Designing a nanobody against a thiol:disulfide interchange protein

The target is a thiol:disulfide interchange protein from Ichthyobacterium seriolicida.

Target sequence: MKLYFKIKLVMVLLLSADCAFSESIEGKWGTPDHETGLGYLMYDNDKTSEVPVYGNNGLDKGNKSPKFFDYENYNGEKTSLDDFKGKIVYIDIWATWCRPCVNEIPYLMELEEKYRGKGIEFVSISVDEGEKGNKNWKKMVGDKEMSGVQLIADNARKSNFVSEYKVKSIPHFILIDSEGNIIDANAPRPSSKSIFTLLDGLIKK

Starting nanobody: QVQLVESGGALVQPGGSLRLSCAASGFTVSDNTMRWYRQAPGKEREWVAGMNADGSLTSYEDSVKGRFTISRDDARNTVYLQMNSLKPEDTAVYYCNVYINRNYWGQGTQVTVSS

Backbone model:
């Protein structure tokens, strides 16, 4: 006997532009909203409690960031958050099957080019799953000649880094300062107008 | 300037043990993630083991897990790879690695496992 509960969406109309959410007993994904860039829900409810904890859980500005350790790099090496000590880190949590994530790629590449060598590292972490997901990830990174640091998480959506950031949908963006402290656990996406003002302000400090 | 010098590679019989050393200079090993890689003839360099900066986390490639142990001596600024139960498949040049704005590699040390 297996109960297929996948994902419940909590609709938050306060963000007015977030209308990609939908509630599903099977946890099937909601339709992405291209204007907001809202993506697909990632929460898998069939093995764990479906009631996430919201609120202050150590992710406020200034708290020490959760870390990732030795994730696979597209270049065949391993990469950890600590490898970027001394740099601001802009993190993109994404997957190849997430169309809103893929739609952000050209904007992310524009940001990377603009801020290259200016003390910001752009790090994409794919949550593609299994050997097939790894193959799809490598193919897309190669085919699109994606710039920046390209990583795949060690356990897809269940990876500790993803779980500790309480990521419920992708694309999801994070800003971490040069000392490894959180600037924004829910940072503006590359396509947003506010991203340039934000990053410019961080560099000038 | 960052330098890494590996040593301890040798010819050993299957089932034998070796300890590799990586003497570091120009940076502090306890401030950085330290890694071992290896490269067998005709193959690409592959990751073997890693240790994070505060030493609280270690990671290993599946084929060496339970046989190899990464460790370090902060006073000597040196990283080690203890290799037990060596197999012919472990034959490779072993490299110490750190990333500080770019990758740094040592010259490598040859490990040969053969009867």
């Amino acid at each position: 006997m297996k109960l297929y509960f996948k994902i419940k969406l909590v609709m938050v109309l306060l963000l007015s532009a977030d209308c990609a959410f939908s509630e599903s007993i099977e946890g099937k994904w909601g339709t992405p909203d291209h204007e907001t860039g809202l993506g697909y829900l990632m929460y898998d409810n069939d093995k764990t409690s479906e009631v996430p904890v919201y609120g202050n859980n150590g992710l406020d500005k200034g708290n020490k960031s959760p870390k990732f350790f030795d994730y696979e790099n597209y270049n065949g090496e391993k990469t950890s958050l600590d490898d970027f000590k001394g740099k601001i880190v802009y993190i993109d949590i994404w997957a190849t099957w997430c169309r809103p994530c893929v739609n952000e790629i050209p904007y992310l590449m524009e940001l990377e080019e603009k801020y290259r060598g200016k003390g910001i590292e752009f790090v994409s972490i794919s949550v593609d799953e299994g050997e097939k997901g790894n193959k799809n990830w490598k193919k897309m990174v190669g085919d699109k000649e994606m710039s920046g640091v390209q990583l795949i998480a060690d356990n897809a959506r269940k990876s500790n880094f993803v779980s500790e950031y309480k990521v419920k949908s992708i694309p999801h963006f994070i800003l971490i300062d040069s000392e490894g402290n959180i600037i924004d656990a829910n940072a503006p996406r590359p396509s947003s107008k506010s991203i340039f003002t934000l990053l410019d302000g961080l560099i000038k400090k | 300037q960052v330098q890494l010098v590996e040593s301890g590679g040798a010819l050993v019989q299957p089932g034998g043990s070796l300890r590799l050393s990586c003497a570091a200079s120009g940076f502090t090993v306890s401030d950085n993630t330290m890694r071992w890689y290896r490269q067998a003839p005709g193959k690409e360099r592959e990751w073997v083991a890693g240790m994070n900066a505060d030493g609280s986390l270690t990671s290993y490639e599946d084929s060496v897990k339970g046989r190899f142990t990464i460790s370090r001596d902060d006073a000597r600024n040196t990283v080690y790879l203890q290799m037990n139960s060596l197999k012919p498949e472990d034959t490779a040049v072993y490299y110490c690695n750190v990333y500080i704005n770019r990758n740094y590699w040592g010259q490598g040390t040859q490990v040969t496992v053969s009867s």

The site on the target is mostly polar and charged, with one aromatic ring. It comprises F69, D70, N75, S80, K85 and K87 in loops, E77, K78 and T79 in a strand, and the helical D82 and D83. Numbering runs sequentially along each chain, without an antibody scheme.

Every structure and outcome here reflects a computed view of the interface, not a laboratory measurement. Each variant carries mutations in the binder and is compared with its parent, the best design up to that point.

1. What happens when T33R puts an arginine into CDR1? Result: it is predicted to be strongly deleterious. The threonine only grazes target F69, D70, S80, D82 and D83, and with arginine the binder has no reliable placement. The nearby acids might seem inviting, but there is probably too little room for so long a side chain.

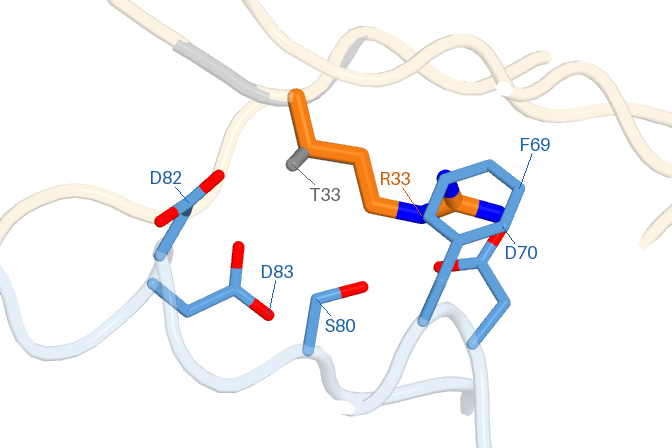
T33R is overlaid on the parent's pose, with the old side chain gray, the new one orange, and target F69, D70, S80, D82 and D83 blue. Throughout, dashed lines are the polar contacts of just the one model drawn; the discussion ignores those that don't recur across predictions.

2. How does N101D, in CDR3, fare? Result: the mutation is predicted to be very harmful. The asparagine brushes target K87, so aspartate could in principle pair with that lysine, yet the modelled complex becomes uncertain. This faint contact does not explain the loss.

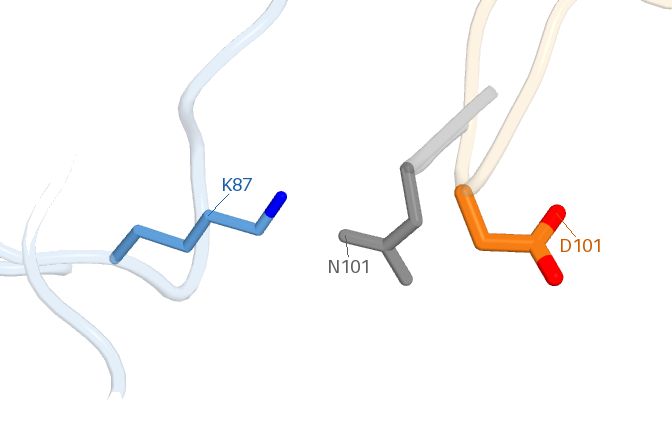
N101D is shown with target K87.

3. What do L57M and S59W do together in CDR2? Result: the pair is predicted to be strongly deleterious. Both original residues rest against target F69, and the serine hydrogen-bonds to target D70. No dependable binding mode remains, perhaps because a bulky ring replaces that small hydroxyl.

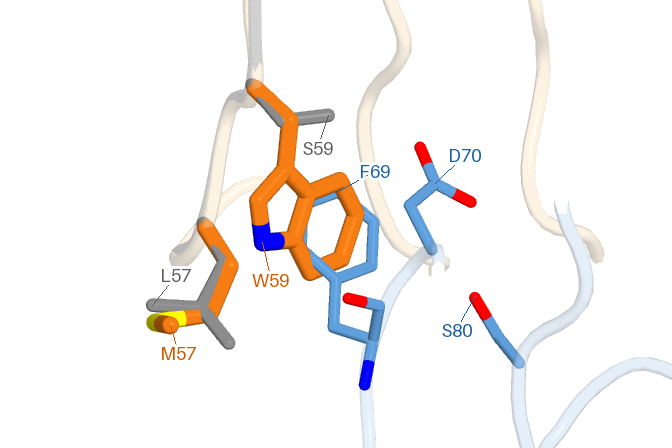
S59W and L57M are overlaid on the parent's pose beside target F69, D70 and S80.

4. Does swapping an amide for an acid matter in CDR2, with N52D? Result: it is predicted to be beneficial, and this variant becomes the parent. Residue 52 lies against target F69 before and after, and binder T33 now settles against the ring too. The loops may fit more closely, though the contacts reveal no role for the charge.

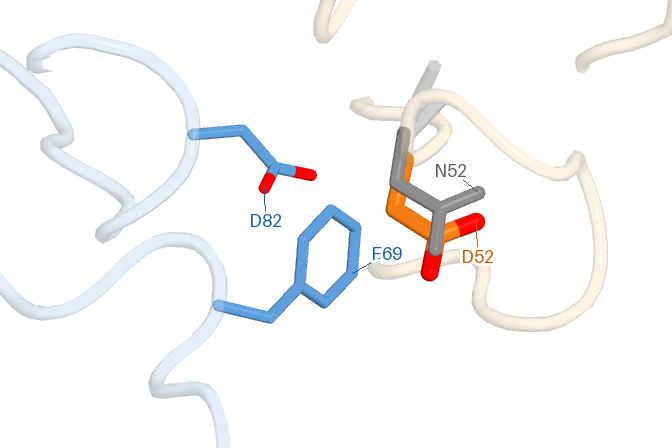
N52D is shown with target F69 and D82.

5. What about L57E in CDR2 with Y99I in CDR3? Result: the combination is predicted to be helpful, and both mutations are carried forward. Residue 57 still meets target F69, and residue 99 still meets target D83. The compact isoleucine may fit better than tyrosine, but unchanged partners leave the gain unexplained, and neither mutation can claim it alone.

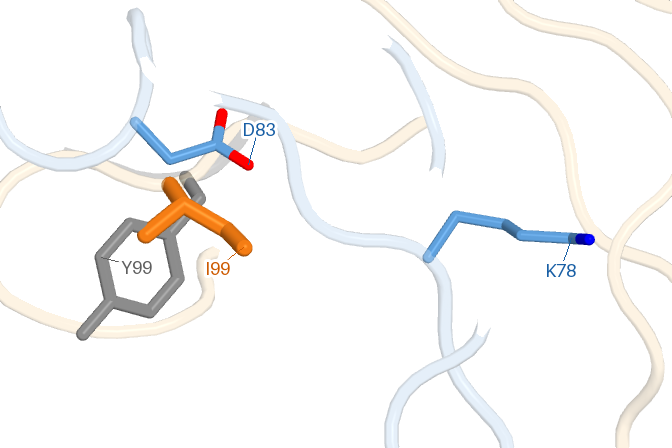
Y99I appears with target K78 and D83.

6. What follows from E57K in CDR2 plus N101G and N103K in CDR3? Result: together they are predicted to be beneficial, giving a new parent. Residue 57 stays on target F69, and residue 101 still skims target K87. Where asparagine 103 offers a hydrogen bond to target E77, lysine lies along that glutamate and forms a salt bridge. This charge pairing is a plausible contributor, although it is not tested separately.

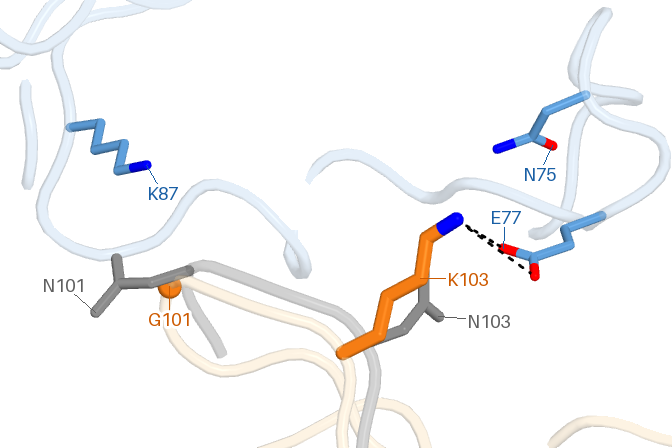
N103K and N101G appear with target N75, E77 and K87.

7. How does the binder take S59V in CDR2 and K103P in CDR3? Result: this variant is predicted to be very harmful, and its position on the target is unresolved. Valine cannot make the serine's hydrogen bond to target D70, and proline cannot make the lysine's salt bridge to target E77. Either loss could matter.

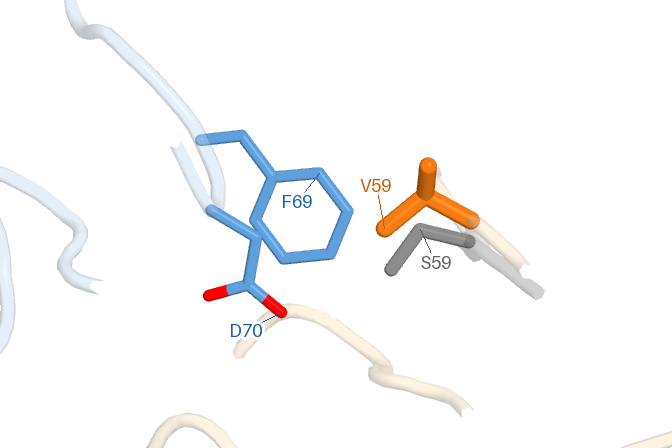
S59V is drawn with target F69 and D70.

8. What if R35W in CDR1 accompanies I99H in CDR3? Result: the change is predicted to be strongly deleterious, with no convincing docked arrangement. In the parent, the arginine forms salt bridges with target D70 and D83, hydrogen-bonds to target S80 and leans on target K78, while the isoleucine meets target D83. Tryptophan is unlikely to reproduce that polar network, though histidine may share the blame.

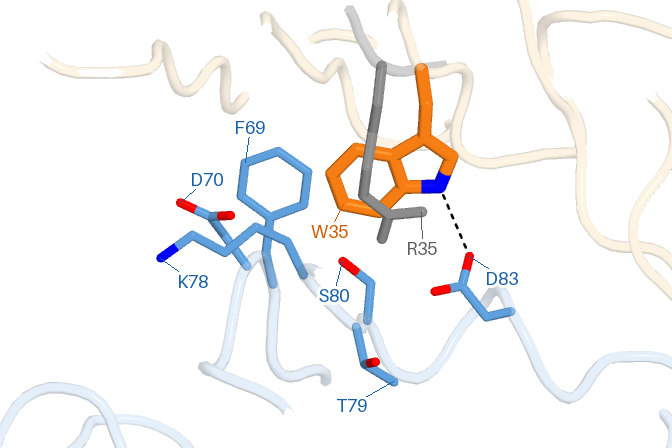
R35W is drawn with target F69, D70, K78, T79, S80 and D83.

9. What comes of T33L in CDR1 and G50R in CDR2? Result: they are predicted to be very harmful. The threonine sits against target F69, while the glycine just reaches target F69 and D70. Both replacements add bulk, so crowding may be why the binder loses its defined placement.

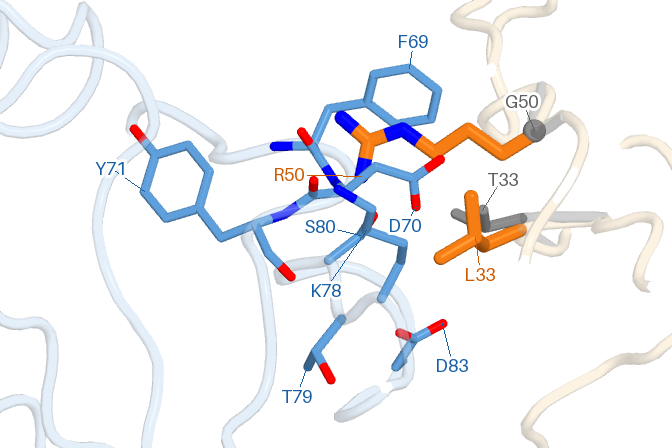
T33L and G50R are overlaid on the parent's pose, with target residues including F69, D70 and S80.

10. And D31G in CDR1 combined with G50N in CDR2? Result: this pairing is predicted to be strongly deleterious, leaving the binding geometry in doubt. The aspartate's link to target K85 is a backbone hydrogen bond, which glycine might preserve. A looser CDR1, or asparagine crowding target F69 and D70, could be responsible.

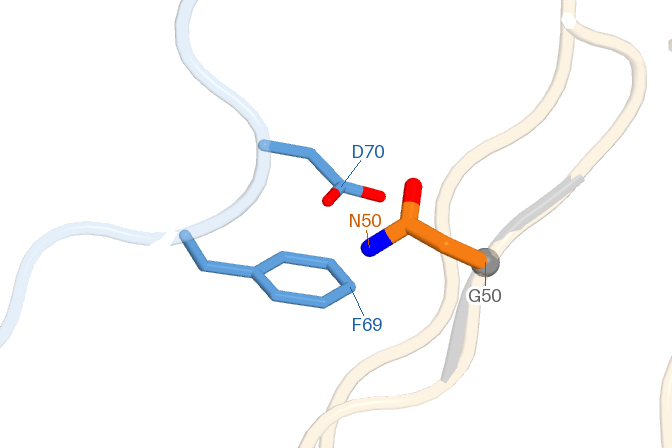
G50N is overlaid on the parent's pose beside target F69 and D70.

11. Where do D52N and K57S in CDR2, with I99F in CDR3, lead? Result: the trio is predicted to be very harmful. The parent's residues 52 and 57 contact target F69 and its residue 99 contacts target D83, but the variant yields no trustworthy complex. Undoing the helpful N52D is one suspect, inseparable here from the other two mutations.

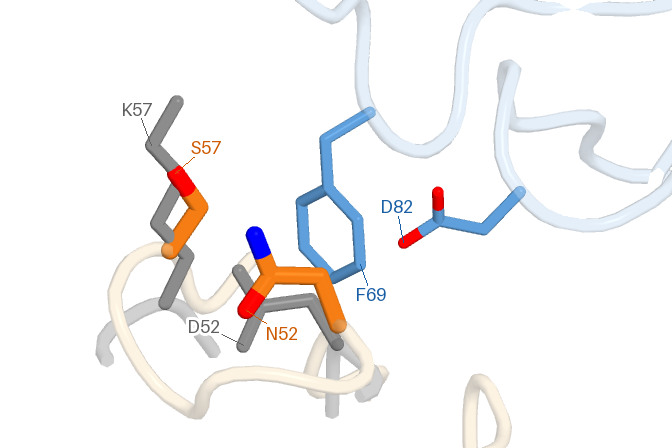
D52N and K57S are shown with target F69 and D82.

12. What is the effect of M51I in CDR2 alongside I99H in CDR3? Result: it is predicted to be harmful, though less severely. Residue 51 remains at the fringe of target F69, histidine keeps the contact with target D83, and binder T33 gains one with target S80. These contacts do not explain the decline, and they show that an added contact need not mean a better design.

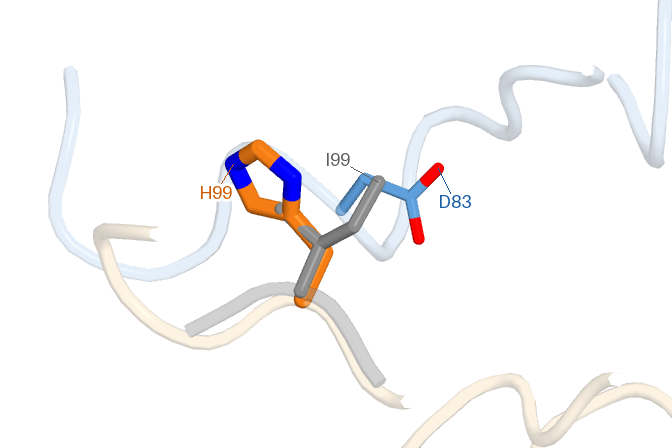
I99H is shown with target D83.

13. How do R35E in CDR1 and K57R in CDR2 compare with the parent? Result: they are predicted to be strongly deleterious, and no clear binding mode emerges. Residue 57, on target F69 in the parent, keeps its charge. Residue 35 reverses its charge, probably turning attraction to target D70 and D83 into repulsion.

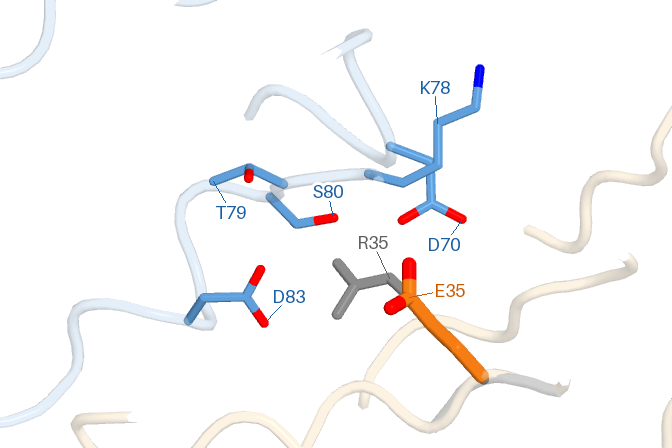
R35E is overlaid on the parent's pose among target D70, K78, T79, S80 and D83.

14. What of two conservative mutations, R35K in CDR1 and T58S in CDR2? Result: even these are predicted to be very harmful. Lysine retains the salt bridge to target D83 and the packing against target K78, adding a hydrogen bond to the latter's backbone, but it loses target D70 and S80. Residue 58 only skims target F69 either way. Arginine's broad guanidinium group seems to span partners that a single amine cannot.

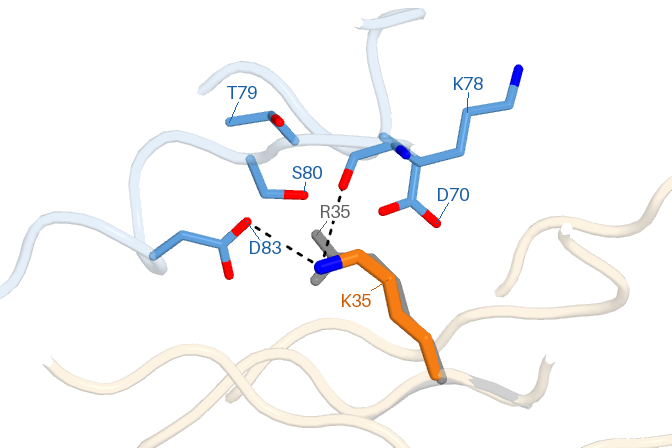
R35K appears with target D70, K78, T79, S80 and D83.

15. What does G50E do on its own in CDR2? Result: it is predicted to be strongly deleterious. Glycine makes only glancing contact with target F69 and D70, and with glutamate the binder cannot be placed reliably. Lack of space would fit this and the earlier replacements here, and repulsion from target D70 may add to it.

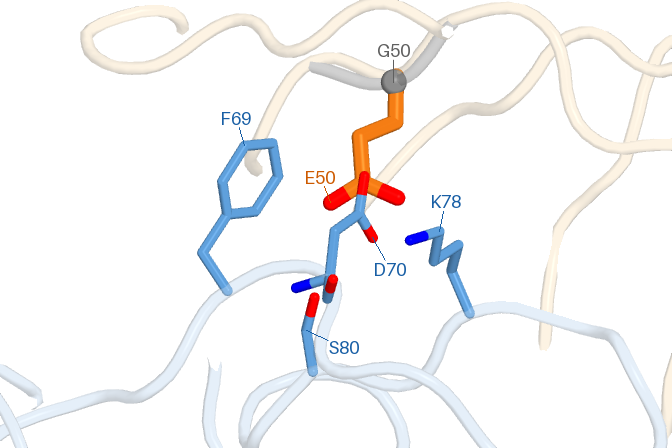
G50E is overlaid on the parent's pose beside target F69, D70, K78 and S80.

16. How does CDR2 respond to S59P alone? Result: the proline is predicted to be very harmful, and the interface is no longer well defined. Serine touches target F69 and hydrogen-bonds to target D70. Proline restricts the backbone and, like tryptophan and valine, lacks the hydroxyl, which suggests that the bond matters.

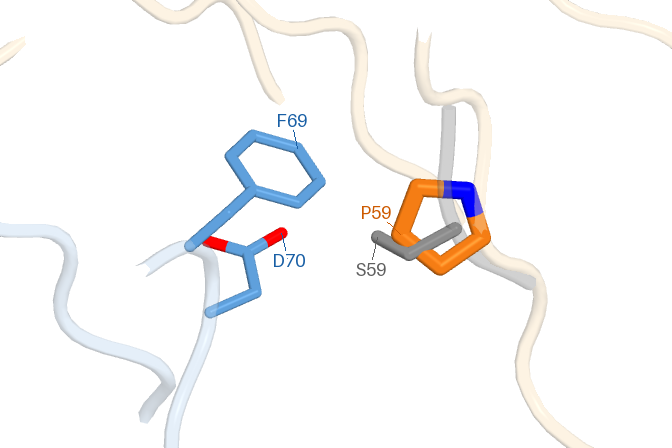
S59P is drawn with target F69 and D70.

17. What happens with T33S and R35L in CDR1 plus G50A in CDR2? Result: the set is predicted to be strongly deleterious, with no credible placement. Leucine cannot form salt bridges with target D70 and D83, serine offers target F69 less surface than threonine, and alanine adds a methyl where space seems scarce. Any of these may contribute.

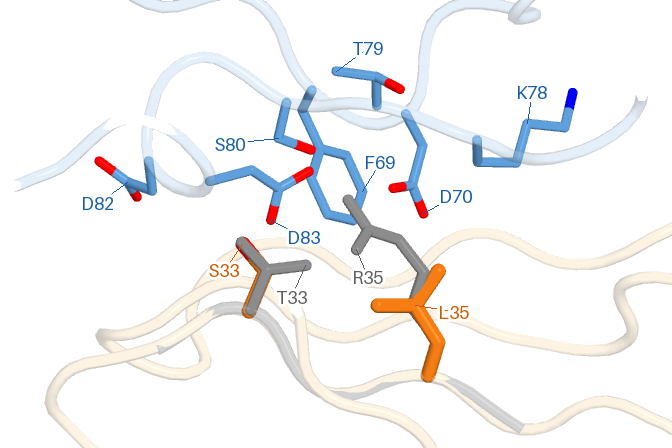
R35L and T33S are overlaid on the parent's pose, with target residues including F69, D70, S80 and D83.

18. What does R35V do by itself in CDR1? Result: it is predicted to be very harmful, leaving the binder's orientation uncertain. Short, nonpolar valine has no way to replace the arginine's bonds to target D70, S80 and D83. With no accompanying mutation, the loss traces to this position.

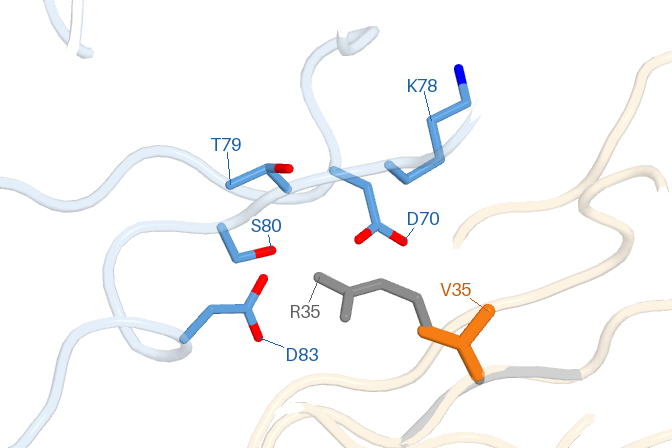
R35V is overlaid on the parent's pose among target D70, K78, T79, S80 and D83.

The best design is variant 6, which carries N52D, L57K, Y99I, N101G and N103K relative to the start. Together these are predicted to be strongly beneficial, and the interface is modelled with confidence.

Final sequence: QVQLVESGGALVQPGGSLRLSCAASGFTVSDNTMRWYRQAPGKEREWVAGMDADGSKTSYEDSVKGRFTISRDDARNTVYLQMNSLKPEDTAVYYCNVIIGRKYWGQGTQVTVSS

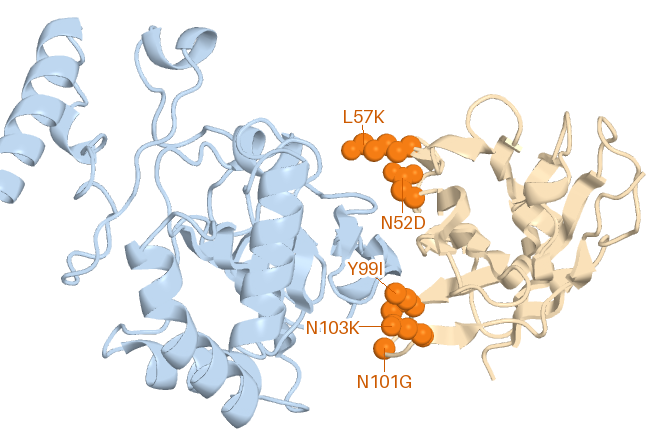
The final complex has the target in pale blue and the binder in pale orange, with side chains that differ from the start as orange spheres.

So what does this target want from a binder? The predictions favor arginine at binder position 35, joining target D70, S80 and D83, and serine at 59, bonding to target D70. Around target F69 they favor binder T33, D52 and K57, with glycine at 50. In CDR3 they favor isoleucine at 99 against target D83 and lysine at 103 paired with target E77, although the choices at 57, 99, 101 and 103 are supported only in combination. Binder D31 contacts target K85, while framework Y37 and W47, which are never varied, lie against target E77 and K78, respectively.

The predictions argue against replacing binder R35, even with lysine, adding a side chain at 50, enlarging 33, removing the hydroxyl at 59 or putting aspartate at 101. An opposite charge nearby on the target is not enough to justify a mutation, since the side chain probably also needs the space and geometry to reach it.